# Design review: an antibody Fv against ribosomal protein bS16

The target is bS16, a protein of the bacterial small ribosomal subunit: MYYLLFMLKIRLARFGRKKRPYYKIVVANSSSPRDGKFLEQVGSYDPLLSKDDPLRVCLDIERIRYWTSVGAKPTERVAKFVACL

The starting Fv: VH: EVQLLESGGGLVQPGGSLRLSCAASGFIFSFHPMSWVRQAPGKGLEWVSSIVAITDTTYYADSVKGRFTISRDNSKNTLYLQMNSLRAEDTAVYYCARIRQSPNDDDFYLDVWGQGTTVTVSS VL: QAVLTQPASLSASPGASASLTCTLRSGFSVGSNPIYWYQQKPGSPPQYLLRYYSDSDKQQGSGVPSRFSGSKDASANAGILLISGLQSEDEADYYCMISHNYRAVFGGGTKLTVL

Structure prediction before any mutation:
């Protein structure tokens, strides 16, 4: 179990309906399908909200910090969301 | 609170080397691009170098390219600047700064600065 | 020539306004570039003040008073930092900056004296 954490990614997973995309930001095994099962949701991204809407990107920074501390690696897109905070 | 603390400055002869360190706390260091900016005595700010998050891609001002190397150690939350072949004109206060990225990705600003560390290059 | 040019010094009275200019070199358009502003007091590191791209795309730095504002003069190809209601603590050096692709260029800075 411990060594599986070195394969973990923090990435976007698509949810929502046709023409209404919605993303969860999730910790998942790198071998899992993008939109498959995940260990934890640590944020959300709603691209249909305006760029000024505070709910467009929501992040649980404390959980992201935890998963990063145990070896989870973000995608570039996730890292940019965190760096904009 | 976000903090940056530089160290490693000192007096060095021309042609010498120094390594600056910047200890970061209060944020997820590995997610943020970082920069070095310097200020010669009585002069303005000069951007020196940047390092990108995740990819570790590096960028340098023409005045230091080939002599300075920016690097980071995410396990230690530390940014480095290795300065080789130092010249008198490298005399400056060196600031560590955190890059805050624009949502559009093309531009950025430096939202948090350290207190700086002084490098003096003198015979 | 320098990419960003700022006057070396400017003086203004307490309570008045100061208009600090940052002129972009030919080949750079102020309309295409967000202009970032920094304040530096003696013995201290610079601090981020604000960003101005347009009236609909601008940002005030955390804790920065609303009497600091940005604008642009397209005919002069310049960014402008306006400081209204000048206070003695506004005496400082002010730098403009533009950035692109993890590279940045600062202006030479303007020393503002409040008399």
């Amino acid at each position: 179990m411990y060594y599986l954490l070195f394969m973990l990614k923090i990435r976007l997973a698509r949810f929502g309906r046709k023409k209404r995309p919605y993303y969860k930001i999730v910790v998942a095994n790198s071998s899992s399908p993008r939109d498959g099962k995940f260990l934890e949701q640590v944020g959300s991204y709603d691209p249909l909200l305006s760029k000024d809407d505070p709910l467009r990107v929501c992040l649980d920074i404390e959980r992201i910090r935890y998963w990063t501390s145990v070896g989870a690696k973000p995608t570039e897109r996730v890292a940019k969301f965190v760096a904009c905070l | 609170e976000v903090q940056l603390l530089e160290s490693g400055g000192g007096l060095v002869q021309p042609g010498g080397s120094l390594r600056l360190s910047c200890a970061a706390s209060g944020f997820i260091f590995s997610f943020h691009p970082m920069s070095w900016v310097r200020q010669a005595p009585g002069k303005g700010l000069e951007w020196v170098s940047s390092i990108v998050a995740i990819t570790d891609t590096t960028y340098y001002a023409d005045s230091v390219k080939g002599r300075f190397t920016i690097s980071r150690d995410n396990s230690k939350n530390t940014l480095y600047l290795q300065m080789n072949s130092l010249r008198a004109e490298d005399t400056a206060v060196y600031y560590c700064a955190r890059i805050r990225q624009s949502p559009n990705d093309d531009d950025f600003y430096l939202d948090v600065w350290g207190q700086g560390t002084t490098v003096t290059v003198s015979s | 020539q320098a990419v960003l040019t700022q006057p070396a010094s400017l003086s203004a009275s307490p309570g008045a306004s100061a208009s600090l200019t940052c002129t972009l070199r030919s080949g750079f358009s102020v309309g295409s570039n967000p202009i970032y502003w920094y304040q530096q007091k003696p013995g201290s590191p610079p601090q981020y003040l604000l960003r101005y791209y347009s009236d609909s795309d601008k940002q005030q730095g955390s804790g920065v008073p609303s009497r600091f504002s940005g604008s642009k003069d397209a005919s002069a190809n310049a960014g402008i930092l306006l400081i209204s209601g000048l206070q003695s603590e506004d005496e400082a050096d002010y730098y403009c900056m533009i950035s692109h692709n993890y590279r940045a260029v600062f202006g030479g800075g303007t020393k503002l004296t409040v008399l």

The site is a mostly helical surface where the target's nonpolar Ile64, Pro74, Ala79, Val82 and Ala83 lie among charged residues such as Arg65, Glu76 and Lys80. The starting Fv meets it mainly through the three VH CDR loops.

Binder residues carry the label VH or VL, and unlabelled residues belong to the target. Numbering is sequential along each chain and follows no antibody scheme. Each candidate is built on and compared with the template, the best design up to that point. All structures, gains, losses and neutral effects are computational estimates, not measurements.

## VH p.Phe31Thr

VH Phe31, in CDR-H1, rests against Ile64, Pro74, Ala79 and Val82. For the threonine variant, the predicted strength of binding shrinks. The model is too uncertain to assign new contacts, but a small, partly polar side chain probably cannot cover this hydrophobic patch as the ring does. The starting Fv remains the template.

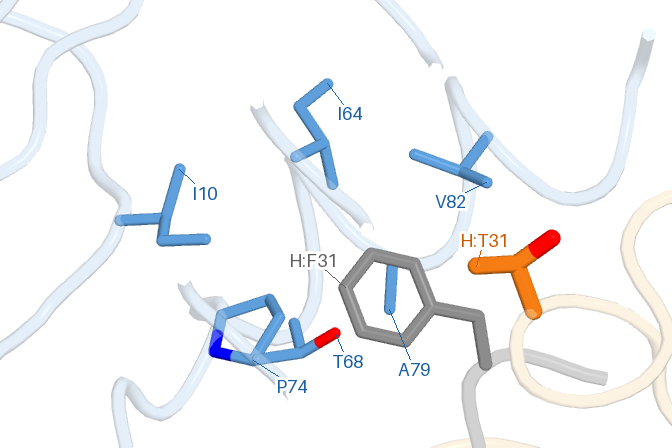
VH p.Phe31Thr near Ile64, Pro74, Ala79 and Val82, with the old side chain gray, the new one orange and target residues blue. Each close-up shows one of several predicted models, with close polar atoms joined by dashes; only those that persist from model to model count as bonds in the text.

## VH p.Gln101Trp

VH Gln101, in CDR-H3, only grazes Lys80, Ala83 and Cys84. With tryptophan there, predicted binding holds steady. The indole packs against all three, and its backbone forms a hydrogen bond with the backbone of Ala83. These added contacts bring no evident benefit, and the mutation is not kept.

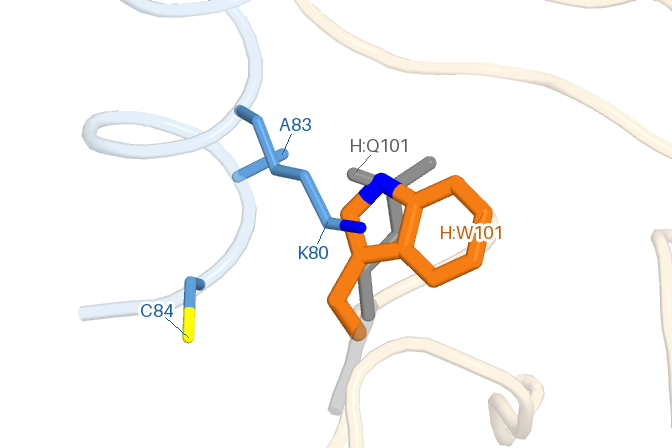
VH p.Gln101Trp beside the target's Lys80, Ala83 and Cys84.

## VH p.Arg100Phe

VH Arg100, in CDR-H3, lies against the target's last residues, Cys84 and Leu85, and hydrogen-bonds to their backbone. The complex bearing phenylalanine is predicted to be looser than with the template. Its geometry is unresolved. A phenyl ring cannot donate hydrogen bonds, so losing that polar hold on the C-terminus is a plausible cause. Arginine stays.

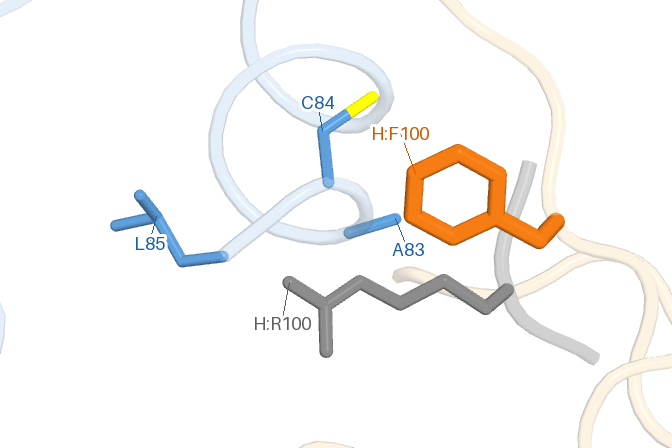
VH p.Arg100Phe with the target's Ala83, Cys84 and Leu85.

## VH p.Gly26Gln

VH Gly26, in CDR-H1, makes marginal contact with Arg65. For the glutamine variant, the computed strength of binding persists. The added side chain engages Arg65 no more than glycine does, which suggests that the position is too peripheral for it to help. The template is unchanged.

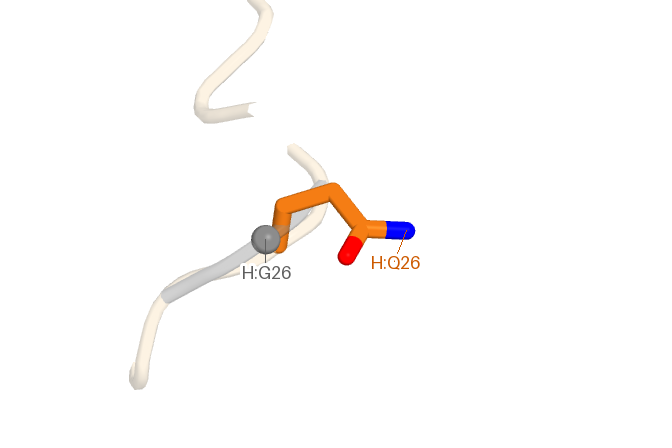
VH p.Gly26Gln, with no target residue near enough to be drawn.

## VH p.Ile54Phe

VH Ile54, in CDR-H2, touches Pro74, Glu76 and Ala79. With phenylalanine in its place, predicted binding improves greatly, and this candidate becomes the template.

The ring keeps Pro74 and Ala79, leaves Glu76, and reaches Thr68 and Val82. Other contacts shift as well. VH Phe31 trades Pro74 and Ala79 for Arg65 and Leu85, VH Asp106 gains a salt bridge to Lys80, and VH Arg100 no longer packs against Leu85. The two phenyl rings now divide the hydrophobic surface between them, both touching Val82. Fuller coverage is a likely reason for the gain, though its share cannot be separated from that of the salt bridge.

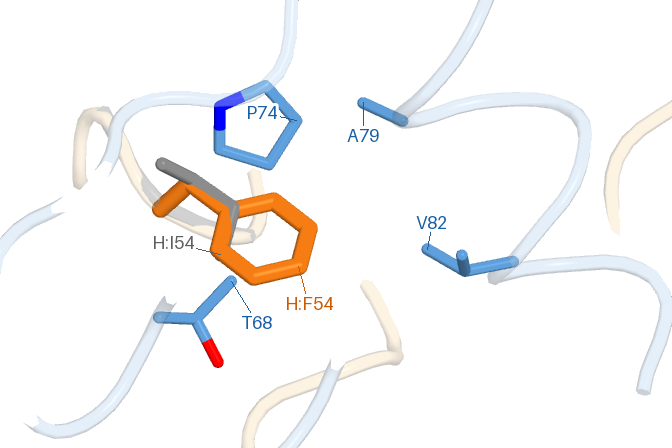
VH p.Ile54Phe among Thr68, Pro74, Ala79 and Val82, with the old binder overlaid on the new pose.

## VL p.Asp57Glu

VL Asp57, in CDR-L2, forms a salt bridge with Lys51 on a target loop. The modelled complex bearing glutamate is likely no different in strength from the template's. The longer side chain keeps the charge but only brushes Lys51, so the bridge appears to contribute little, as is common where water competes for an ion pair. Aspartate stays.

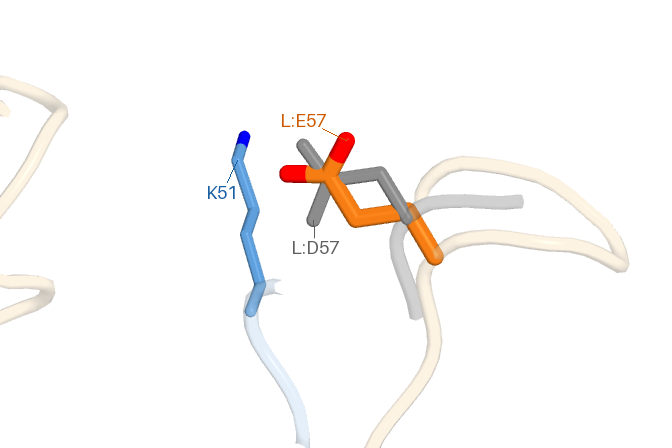
VL p.Asp57Glu next to the target's Lys51.

## VH p.Phe54Tyr

VH Phe54 sits against Thr68, Pro74, Ala79 and Val82, and tyrosine adds a hydroxyl to its ring. For this variant, the predicted strength of binding shrinks sharply. The ring loses Val82 while keeping its other partners, and VH Asn104 loses a hydrogen bond to Arg77. The hydroxyl may be costly to bury in so nonpolar a spot, or may push the ring off its seat. The template keeps phenylalanine.

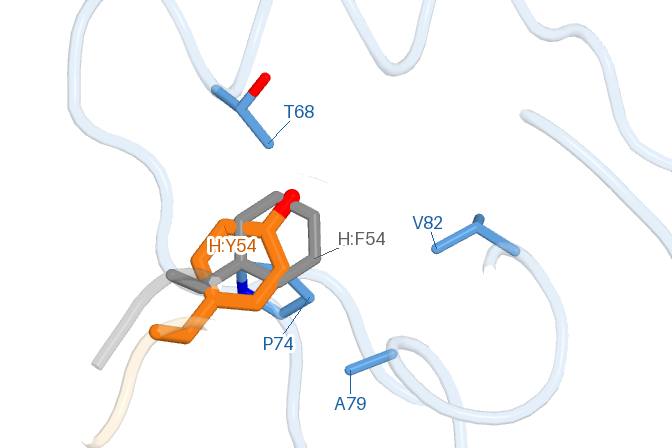
VH p.Phe54Tyr with the target's Thr68, Pro74, Ala79 and Val82.

## VH p.Arg98His

VH Arg98, at the base of CDR-H3, has no consistent contact with the target. With histidine, computed binding holds steady. Histidine has no lasting contact either, but VH His32 gains a hydrogen bond to the Ala83 backbone, VH Gln101 meets Lys80, and VH Arg100 loses its packing against Cys84. These indirect changes may cancel or simply be minor. The mutation is not carried forward.

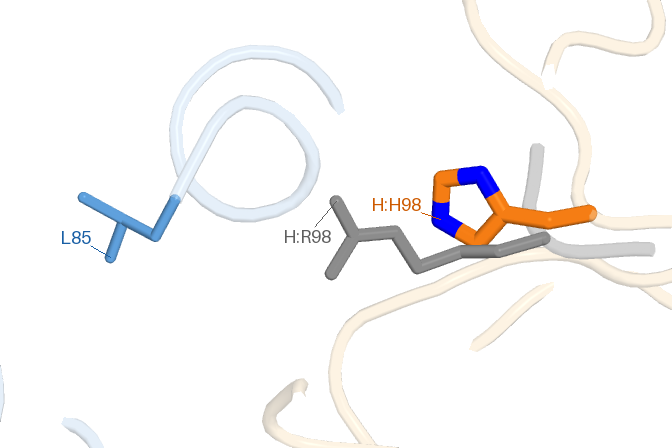
VH p.Arg98His, shown with the target's Leu85.

## VH p.Phe31Leu

In the current template, VH Phe31 contacts Ile64, Arg65, Val82 and Leu85. The complex bearing leucine is expected to be much looser than with the template. No dependable placement emerges for the new side chain. Leucine is also nonpolar, so hydrophobicity alone seems insufficient, and the ring's size or flat face probably matters. Phenylalanine stays.

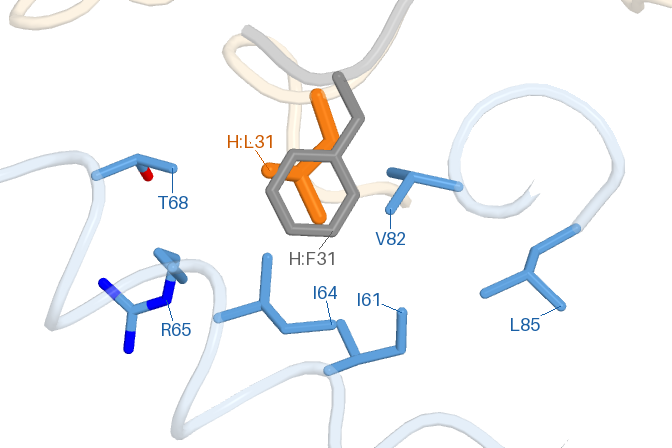
VH p.Phe31Leu among the target's Ile64, Arg65, Val82 and Leu85.

## VH p.Ile28Met

VH Ile28, in CDR-H1, leans on Arg65. For the methionine variant, the computed strength of binding falls steeply. The resulting contacts cannot be read with confidence. One possibility is that the stiff, β-branched isoleucine supports both the loop and its fit against Arg65, whereas flexible methionine does not. Isoleucine is retained.

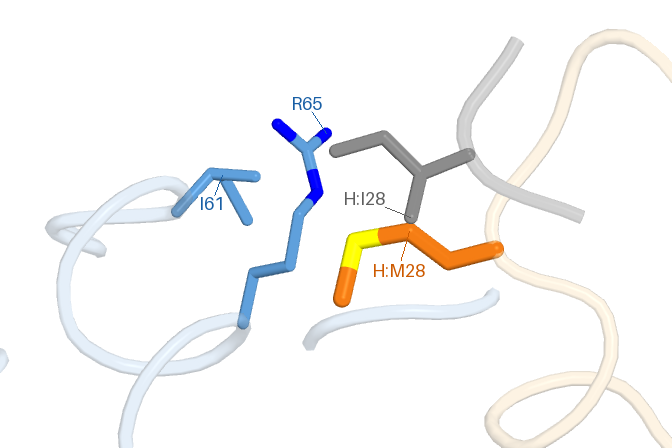
VH p.Ile28Met near the target's Ile61 and Arg65.

## VH p.Gln101Leu

In this template, VH Gln101 rests on Ala83. With leucine, predicted binding is essentially unchanged. Leucine contacts both Lys80 and Ala83, while VH Pro103 loses contact with Phe81. As with tryptophan, more nonpolar contact at this position does not seem to be enough. The template stands.

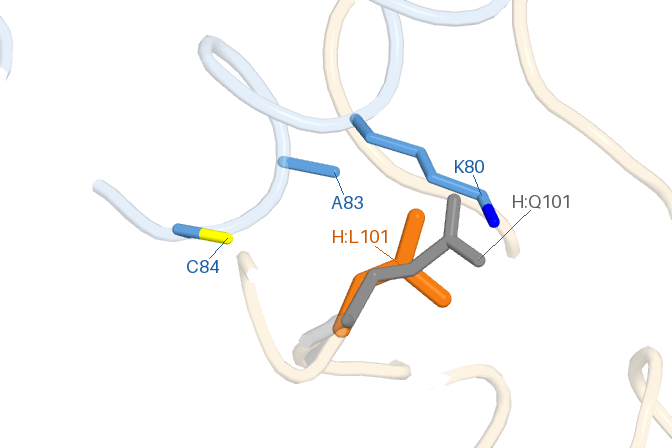
VH p.Gln101Leu beside the target's Lys80, Ala83 and Cys84.

## VH p.Phe54Leu

Leucine replaces the VH Phe54 ring that spans Thr68, Pro74, Ala79 and Val82. The complex is predicted to be far looser than with the template, and its arrangement is uncertain. Taken with the original isoleucine, this suggests that these smaller aliphatic side chains lack the reach or shape to span the patch. The mutation is dropped.

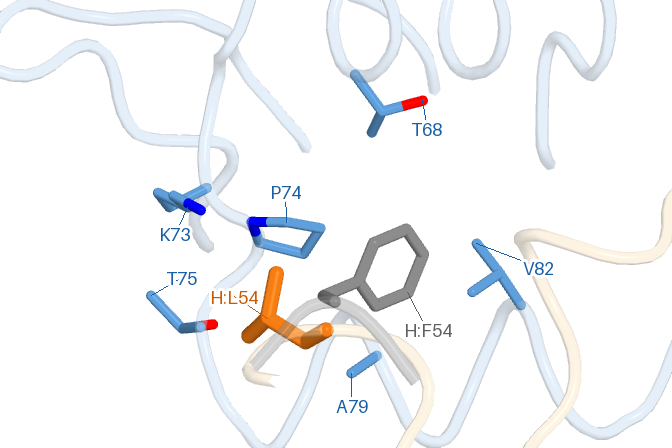
VH p.Phe54Leu near Thr68, Pro74, Ala79 and Val82, with the variant overlaid on the earlier design's pose.

## VH p.Ser102Glu

VH Ser102, in CDR-H3, skims Lys80 and Cys84. For the glutamate variant, the predicted strength of binding persists. Despite its opposite charge, glutamate makes only glancing contact with Lys80 and forms no salt bridge. The hydrogen bond from VH His32 to the Ala83 backbone appears again, as does the contact between VH Gln101 and Lys80, without evident benefit. Serine stays.

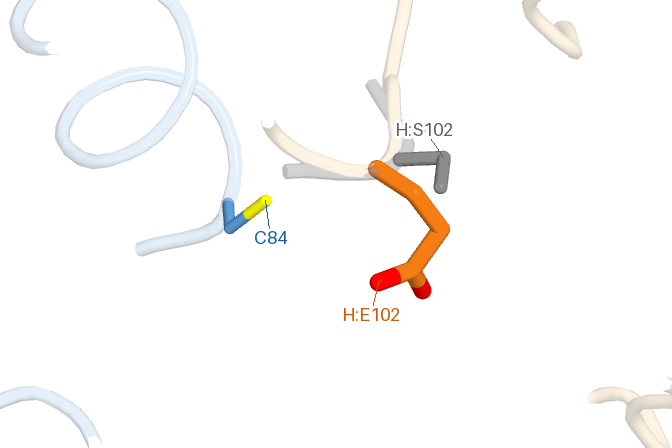
VH p.Ser102Glu, shown with the target's Cys84.

## VH p.Gln101Pro

Proline replaces VH Gln101, whose packing partner is Ala83. With this mutation, predicted binding improves greatly, and the candidate becomes the template, retaining VH Phe54.

Proline lies against Lys80 and Ala83, and VH His32 hydrogen-bonds to the Ala83 backbone. Neither feature alone explains the gain, because leucine touches the same residues and the hydrogen bond also appears in neutral candidates. Proline differs in that its ring restricts the backbone. It may hold CDR-H3 near its bound shape and so lower the cost of ordering the loop against the helix.

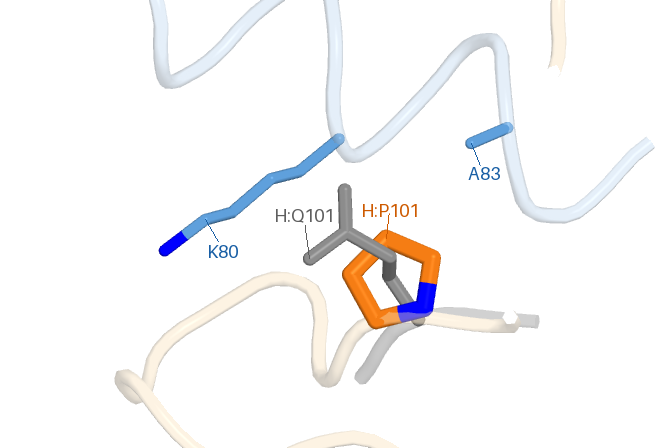
VH p.Gln101Pro beside the target's Lys80 and Ala83.

## VH p.Phe31Gly

Glycine removes the VH Phe31 side chain, which lies against Ile64, Arg65, Val82 and Leu85. The modelled complex is likely much looser than with the template. The structure is too doubtful to yield contacts, but the mutation presumably uncovers hydrophobic surface and may make CDR-H1 more mobile. It is not kept.

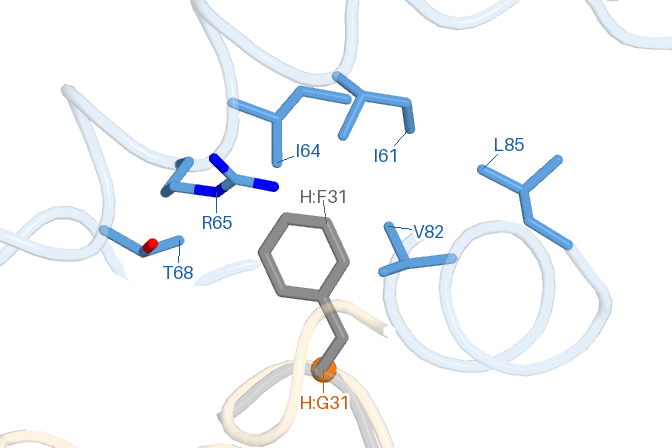
VH p.Phe31Gly with the target's Ile64, Arg65, Val82 and Leu85.

## VH p.Asn104Asp

VH Asn104, in CDR-H3, lightly touches Tyr45, Arg56 and Arg77. For the aspartate variant, the expected strength of binding stays about the same. The new carboxylate forms a salt bridge with Arg56, but the cost of stripping water from the charges may offset their attraction. The template keeps asparagine.

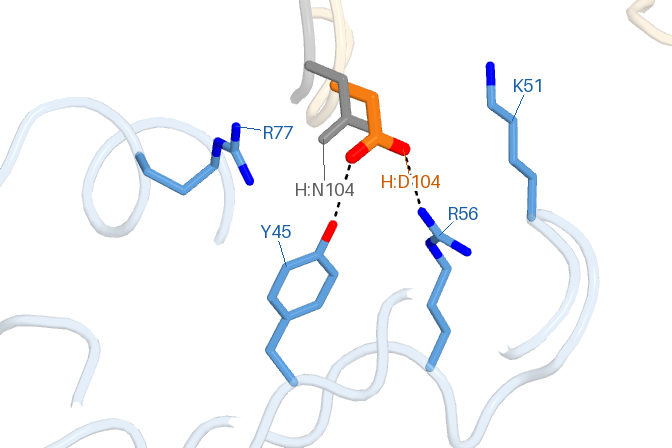
VH p.Asn104Asp among the target's Tyr45, Lys51, Arg56 and Arg77.

## VH p.Phe31Val

Valine takes the place of VH Phe31 opposite Ile64, Arg65, Val82 and Leu85. With this mutation, predicted binding weakens severely. Valine reaches only Val82. VH Ile28 picks up Ile61, but VH Phe54 loses Val82 and VH His32 loses its hydrogen bond to Ala83. The ring at VH position 31 thus appears to help seat other binder residues as well as to make its own contacts. The template is unchanged.

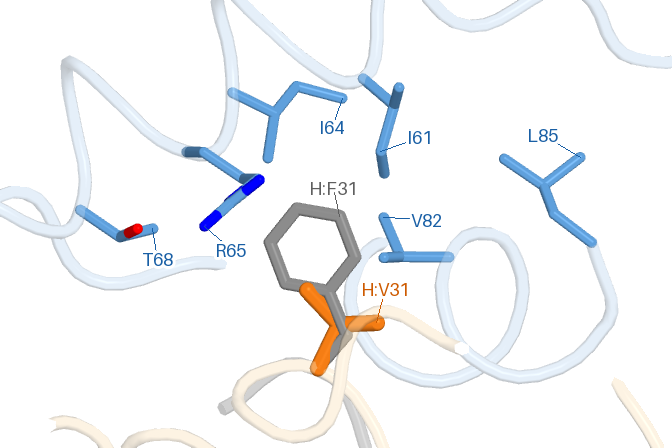
VH p.Phe31Val near the target's Ile61, Ile64, Arg65, Val82 and Leu85.

## The final design: VH p.Ile54Phe/p.Gln101Pro

The top-ranked design carries these two mutations and is predicted to bind far more strongly than the starting Fv, with a confidently modelled interface.

Its sequence: VH: EVQLLESGGGLVQPGGSLRLSCAASGFIFSFHPMSWVRQAPGKGLEWVSSIVAFTDTTYYADSVKGRFTISRDNSKNTLYLQMNSLRAEDTAVYYCARIRPSPNDDDFYLDVWGQGTTVTVSS VL: QAVLTQPASLSASPGASASLTCTLRSGFSVGSNPIYWYQQKPGSPPQYLLRYYSDSDKQQGSGVPSRFSGSKDASANAGILLISGLQSEDEADYYCMISHNYRAVFGGGTKLTVL

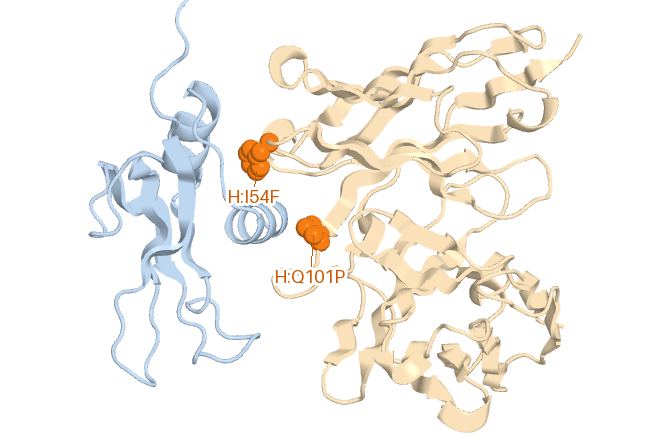
The whole final complex, with the target pale blue, the binder pale orange and the side chains that differ from the start as orange spheres.

## What bS16 wants from a binder

The predictions favor two phenylalanines on the hydrophobic surface: VH Phe31 against Ile64, Arg65, Val82 and Leu85, and VH Phe54 against Thr68, Pro74, Ala79 and Val82. Every smaller residue tried at either position fares worse, as does tyrosine at VH position 54. On the flanks, they favor the branched VH Ile28 over methionine against Arg65, and the hydrogen-bond donor VH Arg100 over phenylalanine at the Cys84 backbone.

Along the target's C-terminal helix, they favor proline at VH position 101, probably for its rigidity. Around it, VH His32 and VH Pro33 contact Ala83, VH Pro103 meets Arg77, Phe81 and Cys84, and Lys80 is engaged by the backbone of VH Asp105 and the charge of VH Asp106. The latter also lies near the like-charged Glu76. No candidate mutates these supporting residues, so their individual worth is untested.

Extra bulk at VH position 101 and acidic substitutions aimed at nearby basic residues bring no predicted gain, even when a salt bridge forms. Overall, the predictions favor keeping both phenyl rings, their flanking isoleucine and arginine, and the proline in CDR-H3, while avoiding smaller or more polar side chains on the hydrophobic patch.